Researcher: The target is a type II toxin-antitoxin system RelE/ParE family toxin from Acetobacteraceae.

Target sequence: MRVEWNRTALDDRTAIIDYLIVRNPYVAEALLLRLIEAADALADFPLLARVGEDGTRELVTVPPYVLVYEVDEASETVRILRVWHAAQDRTGRR

Starting nanobody binder, numbered sequentially along the chain: EVQVVESGGGLVQPGGSLRLSCAASGFSFSEYILALGWYRQAPGNQHERVAIIYSSGLIDYPDSVKGRFTISRDNAKNTGYLQMNSLKSEDTAVYYCATLVRRGGGPPSKYWGQGTQVTVSS

Here is the predicted structure of the unmutated complex.
Amino acid sequence: MRVEWNRTALDDRTAIIDYLIVRNPYVAEALLLRLIEAADALADFPLLARVGEDGTRELVTVPPYVLVYEVDEASETVRILRVWHAAQDRTGRR
Amino acid sequence: EVQVVESGGGLVQPGGSLRLSCAASGFSFSEYILALGWYRQAPGNQHERVAIIYSSGLIDYPDSVKGRFTISRDNAKNTGYLQMNSLKSEDTAVYYCATLVRRGGGPPSKYWGQGTQVTVSS
Repeated sequence: MRVEWNRTALDDRTAIIDYLIVRNPYVAEALLLRLIEAADALADFPLLARVGEDGTRELVTVPPYVLVYEVDEASETVRILRVWHAAQDRTGRR
Repeated sequence: EVQVVESGGGLVQPGGSLRLSCAASGFSFSEYILALGWYRQAPGNQHERVAIIYSSGLIDYPDSVKGRFTISRDNAKNTGYLQMNSLKSEDTAVYYCATLVRRGGGPPSKYWGQGTQVTVSS
């Protein structure tokens, strides 16, 4: 399958990286590469995360970060929908 | 170092059977494996999914092989298997094993073997 990042997911990723790059550019670069690497793994293993009640799937990538994605079988596309910080999910985004 | 090596390919007549093996080293299946899959590529084609077994127990086959191929995994031997029955000429390809592995708190890492040739010919 191919992997696609929607606008919201790109904005999430950019916001996380922009926050980190002023603090530690090496950590920011490493995180970006690992997020991209984790998303790429879904091209070959799209059903890795269980499907949730809203039809999306959540993959813990580099803790504490989570990729939210969906699998579109008809277009053979894995679509990355969001990138969240897992601790924030426990406090208000479930 | 994580290594993945396929074996068991060969020449077989239509209707025949082969069993492919995927031996992994450098990690323990029982502690670290998230998924093991088989892919194939014939000349001029893209990679095609053949079978995936996830650590959850979920098994995924495309319609082209469903009912003929069976994926399995032996955690004690760090080895995955693909049993291929009722082989057809269109199954002729190089077969690749891929493992998805997570160690510690990092992202999952994907490891591919070099492939094993399967040829189905009269």

Modeller: Every structure and binding outcome here comes from computation, not measurement.

Researcher: How would p.Ala35Tyr with p.Gly105Ile in the binder change its interaction with the target?

Modeller: The pair is predicted to weaken it, so the starting design remains the baseline. Binder Ala35, in CDR1, rests against target Phe45, while Gly105, in CDR3, grazes target Thr61, Val62 and Pro63. The candidate docks differently, with Tyr35 brushing target Asp18 and Ile105 finding no lasting partner. Added bulk may disrupt the original fit, though neither replacement can be blamed alone.

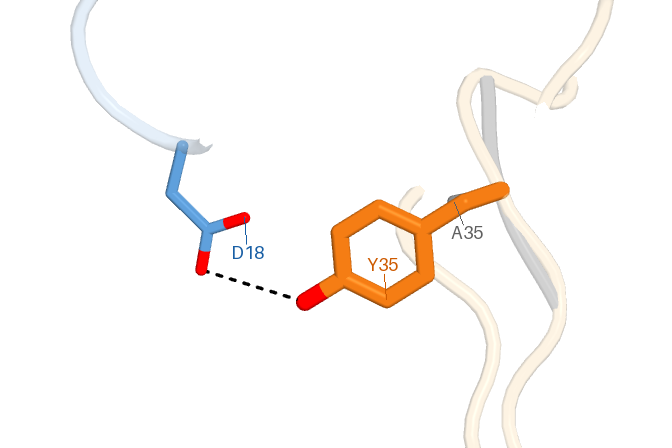
Binder p.Ala35Tyr near target Asp18, with the old binder laid onto the new pose, the old side chain gray, the new one orange and the target blue. Only one of the repeated predictions is pictured each time, with dashes for its possible hydrogen bonds; the discussion ignores those that don't recur across predictions.

Researcher: What is the expected affinity change for p.Gly106Glu?

Modeller: None to speak of is predicted. This CDR3 position only skims target Thr61, as either glycine or glutamate, so the new charge seems to find no partner. The baseline stays.

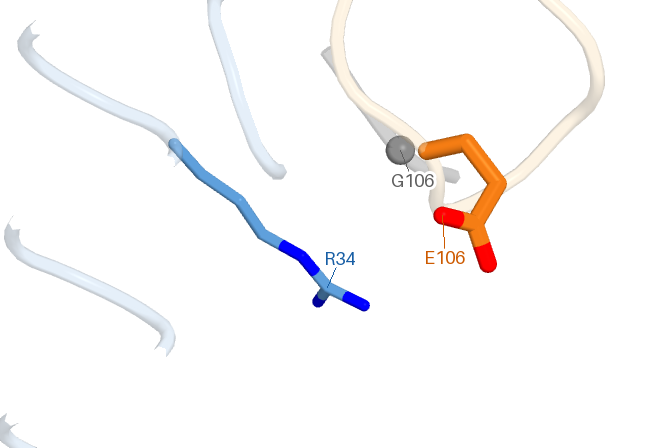
Binder p.Gly106Glu with target Arg34.

Researcher: Is p.Leu36Phe likely to hurt the interaction?

Modeller: No, predicted binding stays about the same, and the replacement is not kept. Leucine and phenylalanine at this CDR1 position both make only glancing contact with target Phe45, so the ring apparently adds no useful packing.

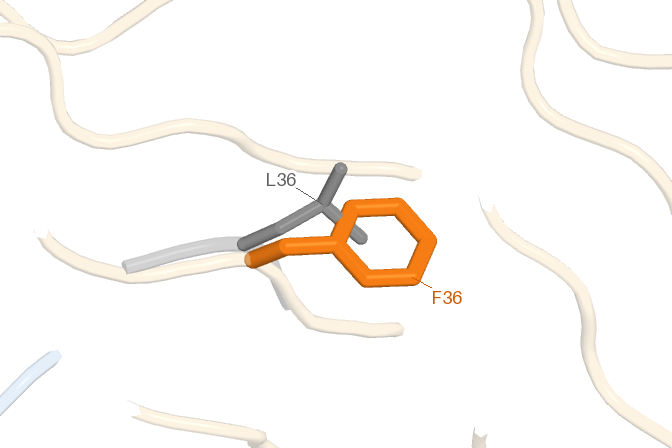
Binder p.Leu36Phe, with no target residue close enough to draw.

Researcher: How would p.Tyr54His change the interaction?

Modeller: It is predicted to weaken it greatly. Binder Tyr54, in CDR2, lies against target Phe45, Leu47 and Leu48 and hydrogen-bonds to the Leu47 backbone. With histidine, the binder cannot be placed reliably. The smaller, more polar ring probably cannot both cover that hydrophobic patch and reach the backbone.

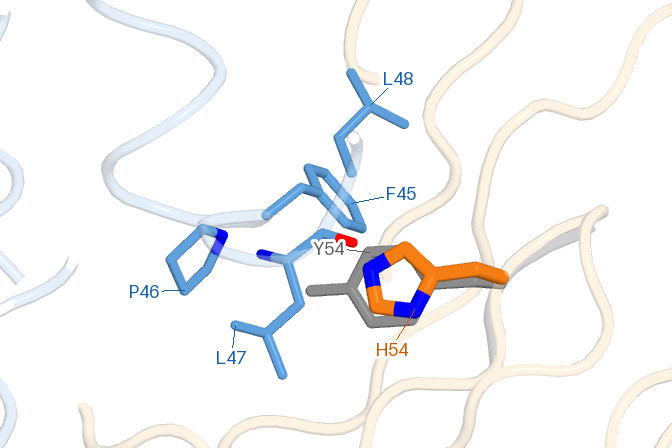
Binder p.Tyr54His with target Phe45, Pro46, Leu47 and Leu48.

Researcher: What affinity change is expected from p.Gly37Val?

Modeller: A predicted decrease. Binder Gly37, in CDR1, lightly touches target Phe45. With valine, the binder sits differently and this position has no consistent contact. There may be too little room for a branched side chain in the original arrangement.

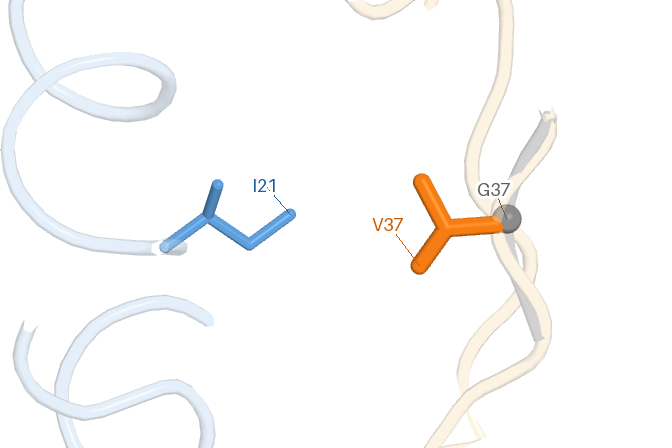
Binder p.Gly37Val with target Ile21, the old binder laid onto the new pose.

Researcher: Are p.Tyr54Asn and p.Pro108Ser together likely to hurt binding?

Modeller: Yes, the predicted loss is large. The baseline has Tyr54 on the target's hydrophobic loop and Pro108, in CDR3, just reaching target Ala38 and Thr61. The candidate has no dependable docking arrangement. Losing the tyrosine is a plausible cause, given the histidine result, but the serine's share is unknown.

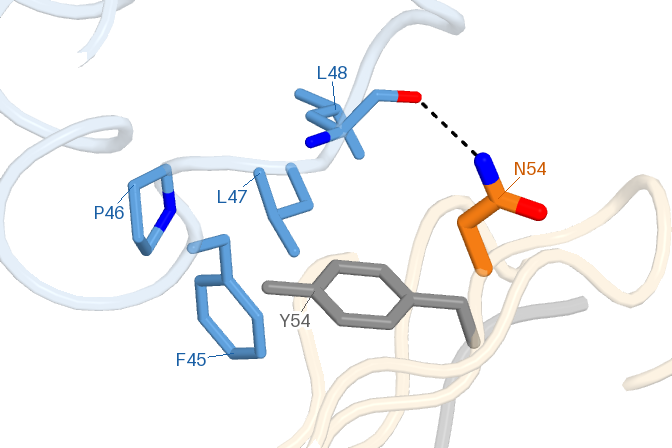
Binder p.Tyr54Asn with target Phe45, Pro46, Leu47 and Leu48.

Researcher: What would p.Ile52Arg with p.Leu58Lys do to the interaction?

Modeller: They would weaken it sharply, by prediction. In CDR2, Ile52 meets target Phe45 and Leu58 meets target Leu47. With both replaced, the binder's placement becomes uncertain. Long, positively charged side chains probably suit these nonpolar partners poorly, since burying a charge is costly, though the two effects are not separated.

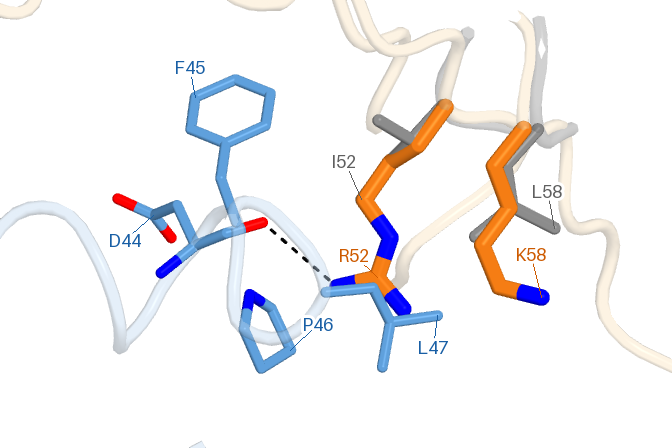
Binder p.Ile52Arg and p.Leu58Lys with target Asp44, Phe45, Pro46 and Leu47.

Researcher: What is the expected affinity change for p.Leu36Pro with p.Tyr54Trp?

Modeller: A large predicted decrease. Binder Leu36 only grazes target Phe45, whereas Tyr54 supplies both packing and a hydrogen bond, and no trustworthy complex emerges once they are replaced. Tryptophan is bulkier and lacks tyrosine's hydroxyl, and proline could distort the binder's backbone. Either or both may be responsible.

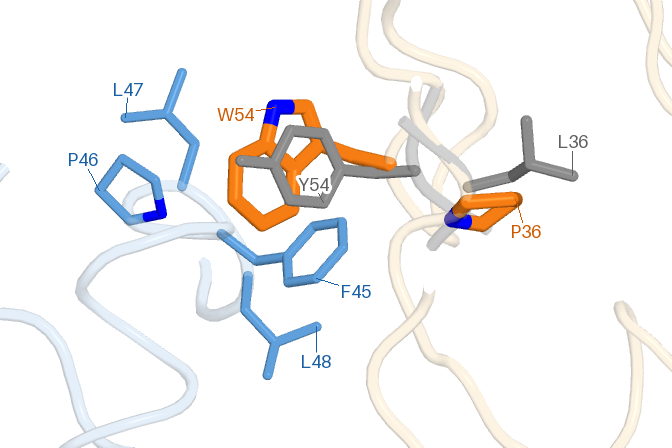
Binder p.Tyr54Trp and p.Leu36Pro, laid onto the baseline pose, with target Phe45, Pro46, Leu47 and Leu48.

Researcher: Is p.Gly106Ala likely to harm the interaction?

Modeller: No, it is expected to stay much the same, leaving the baseline in place. Alanine loses glycine's faint contact with target Thr61, which suggests that this contact contributes little.

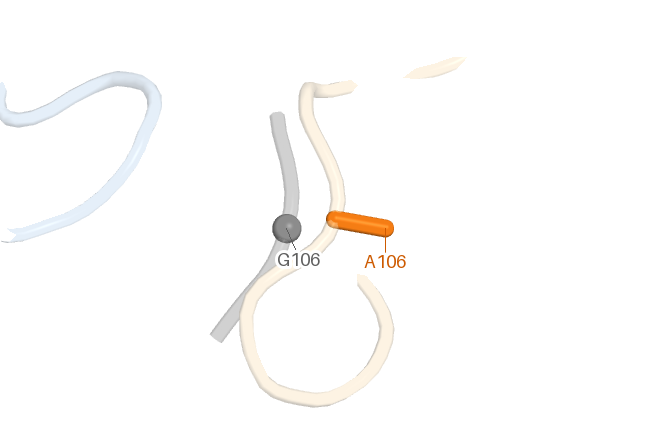
Binder p.Gly106Ala, with no target residue near enough to show.

Researcher: How would p.Ala35Trp with p.Thr99Ile alter binding?

Modeller: Modelled binding becomes far weaker. Binder Ala35 sits against target Phe45, and Thr99, in CDR3, brushes the same residue. The candidate cannot be positioned with confidence. Crowding around that ring is a reasonable inference and fits the earlier candidate containing Tyr35, but both carry a second replacement.

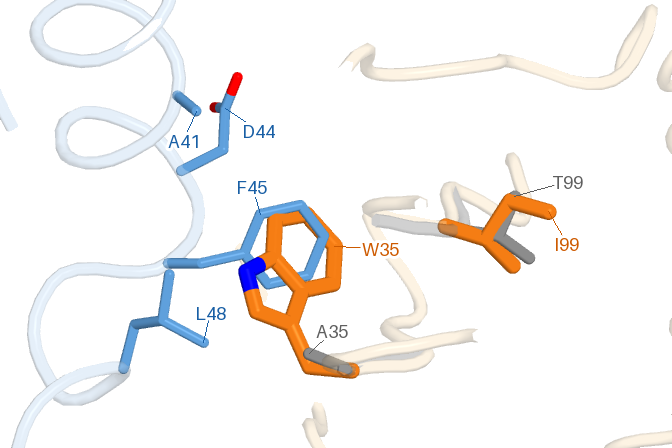
Binder p.Ala35Trp and p.Thr99Ile, laid onto the baseline pose, with target Ala41, Asp44, Phe45 and Leu48.

Researcher: What change in affinity is expected for p.Gly106Gln?

Modeller: Essentially none is predicted, and glycine stays. Glutamine keeps the marginal contact with target Thr61 and adds an equally faint one with target Arg34. With glutamate and alanine also neutral, this position looks peripheral.

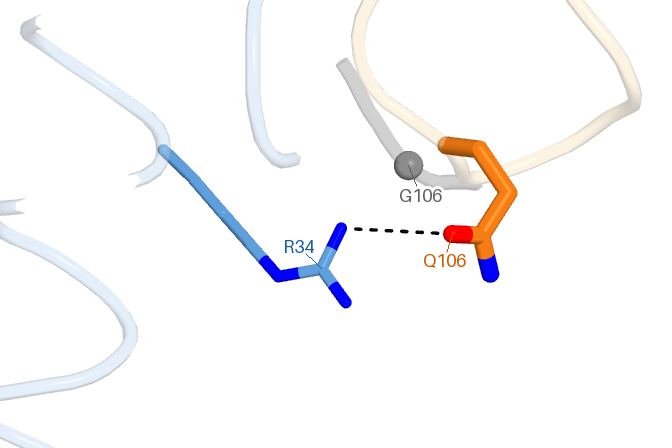
Binder p.Gly106Gln with target Arg34.

Researcher: Are p.Ala35Gly and p.Pro107Gly together likely to hurt the interaction?

Modeller: No, they are predicted to help, and both enter the baseline. Binder position 35 eases away from target Phe45. In CDR3, Pro107 leans on target Arg34, whereas Gly107 uses its backbone to hydrogen-bond with Arg34 and with the backbone of target Thr61. Binder Ala98 also gains packing against target Phe45, and binder Pro108 against target Ala38. Glycine's flexibility may let the loop settle more closely, but neither replacement can take the credit alone.

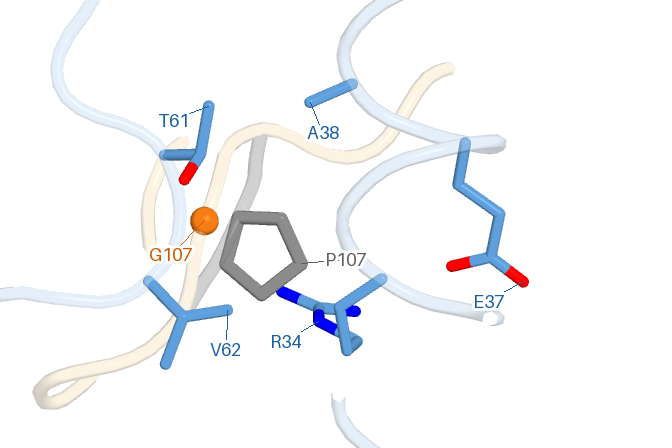
Binder p.Pro107Gly with target Arg34, Glu37, Ala38, Thr61 and Val62.

Researcher: How would p.Pro108Met change the interaction?

Modeller: It is predicted to strengthen it, so Met108 joins the baseline. Where proline rests on target Ala38, methionine reaches target Leu48 and Leu59. Binder Leu100 gains contact with target Ala41, and binder Lys110 now presses against target Asp40 and hydrogen-bonds to its backbone. The long, flexible nonpolar side chain seems to fill a hydrophobic site, and the gains apparently outweigh losing the backbone bond between binder Gly107 and target Thr61.

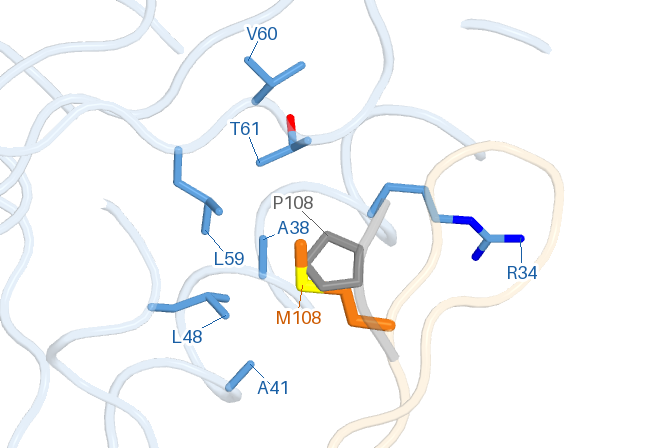
Binder p.Pro108Met with target residues including Ala38, Ala41, Leu48 and Leu59.

Researcher: What is the expected affinity change for p.Lys110Thr?

Modeller: A steep predicted decrease. Binder Lys110, in CDR3, forms salt bridges with target Asp40 and Asp44, bonds to the Asp40 backbone, and lies along both aspartates and target Ala41 and Phe45. With threonine, no reliable binding arrangement appears. A short, neutral side chain presumably cannot replace either lysine's reach or its charge.

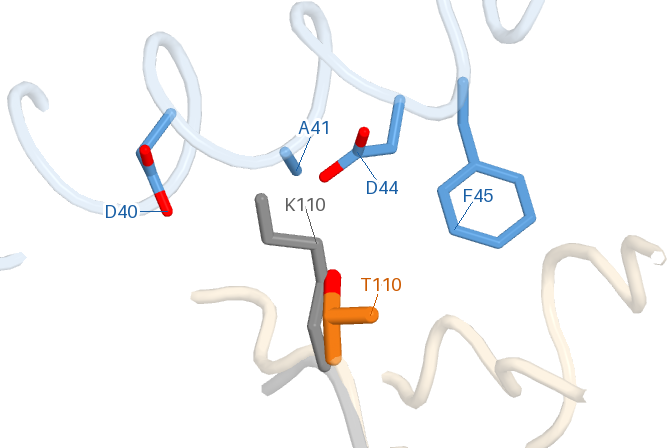
Binder p.Lys110Thr, laid onto the baseline pose, with target Asp40, Ala41, Asp44 and Phe45.

Researcher: Is p.Ile52Phe with p.Leu100Ile likely to hurt binding?

Modeller: Yes, severely, according to the prediction. Binder Ile52 contacts target Phe45, and Leu100, in CDR3, nestles among target Ala41, Phe45 and Leu48. How the candidate would dock is unclear. Both replacements remain hydrophobic, so shape probably matters here too, although the larger ring and the shifted branch cannot be judged separately.

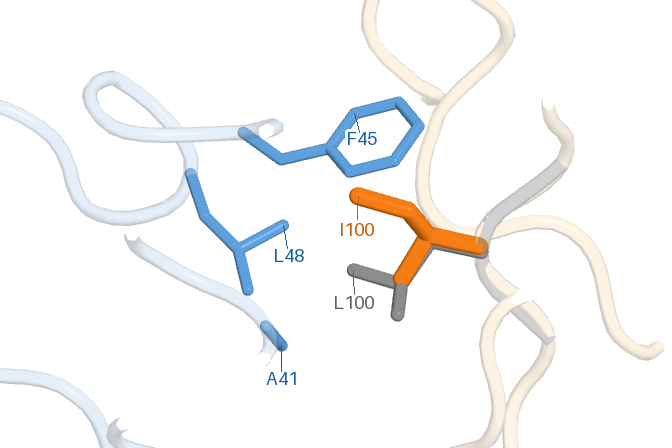
Binder p.Leu100Ile, laid onto the baseline pose, with target Ala41, Phe45 and Leu48.

Researcher: How would p.Tyr32Asn affect the interaction?

Modeller: It is predicted to leave it about the same, and is not kept. Neither side chain at this CDR1 position has a persistent target contact. Binder Met108 picks up packing against target Ala38, without evident benefit.

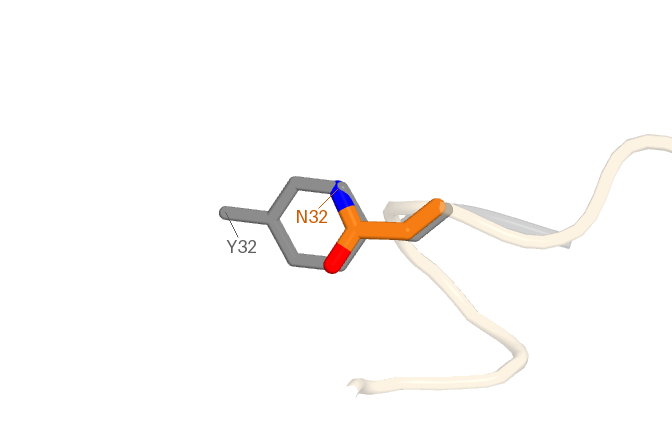
Binder p.Tyr32Asn, with no target residue close enough to draw.

Researcher: Which design is best overall?

Modeller: The one carrying p.Ala35Gly, p.Pro107Gly and p.Pro108Met. It is predicted to bind far better than the starting design, with a confidently modelled interface.

Its sequence: EVQVVESGGGLVQPGGSLRLSCAASGFSFSEYILGLGWYRQAPGNQHERVAIIYSSGLIDYPDSVKGRFTISRDNAKNTGYLQMNSLKSEDTAVYYCATLVRRGGGGMSKYWGQGTQVTVSS

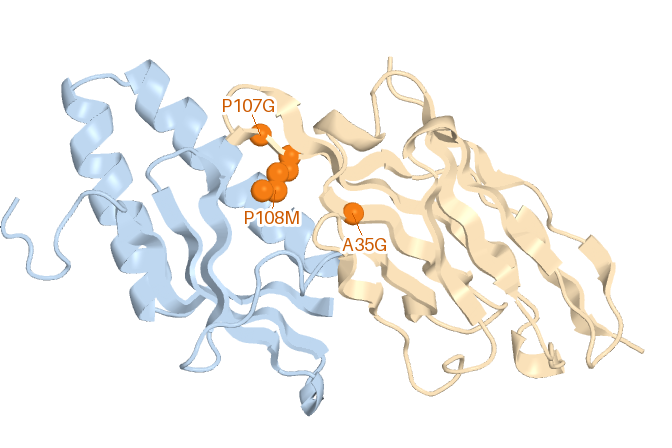
The whole final complex, with the target pale blue, the binder pale orange and the side chains that differ from the start as orange spheres.

Researcher: What does this target want from a binder?

Modeller: The predictions favor closely fitted nonpolar cover for target Phe45, Leu47 and Leu48, supplied by binder Ile52, Tyr54, Leu58, Ala98 and Leu100, with binder Asp60 also against Leu47. Tyrosine is preferred at 54, probably for its combination of ring and hydrogen bond. Methionine at 108 extends the cover to target Leu59.

Beside that patch, target Asp40 and Asp44 favor a long, positive side chain, binder Lys110, while framework Tyr39 and Trp112 also engage Asp44. Binder Arg103 forms a salt bridge with target Glu37, though it lies near the like-charged target Arg34. Glycines at binder positions 35 and 107 are favored as a pair.

The predictions argue against histidine at binder position 54, threonine at 110 and valine at 37. Paired replacements also suggest, less firmly, avoiding large aromatics at 35, positive charges at 52 and 58, and reshaped hydrophobic side chains at 52 and 100. The single replacements at binder positions 32, 36 and 106 offer no predicted gain.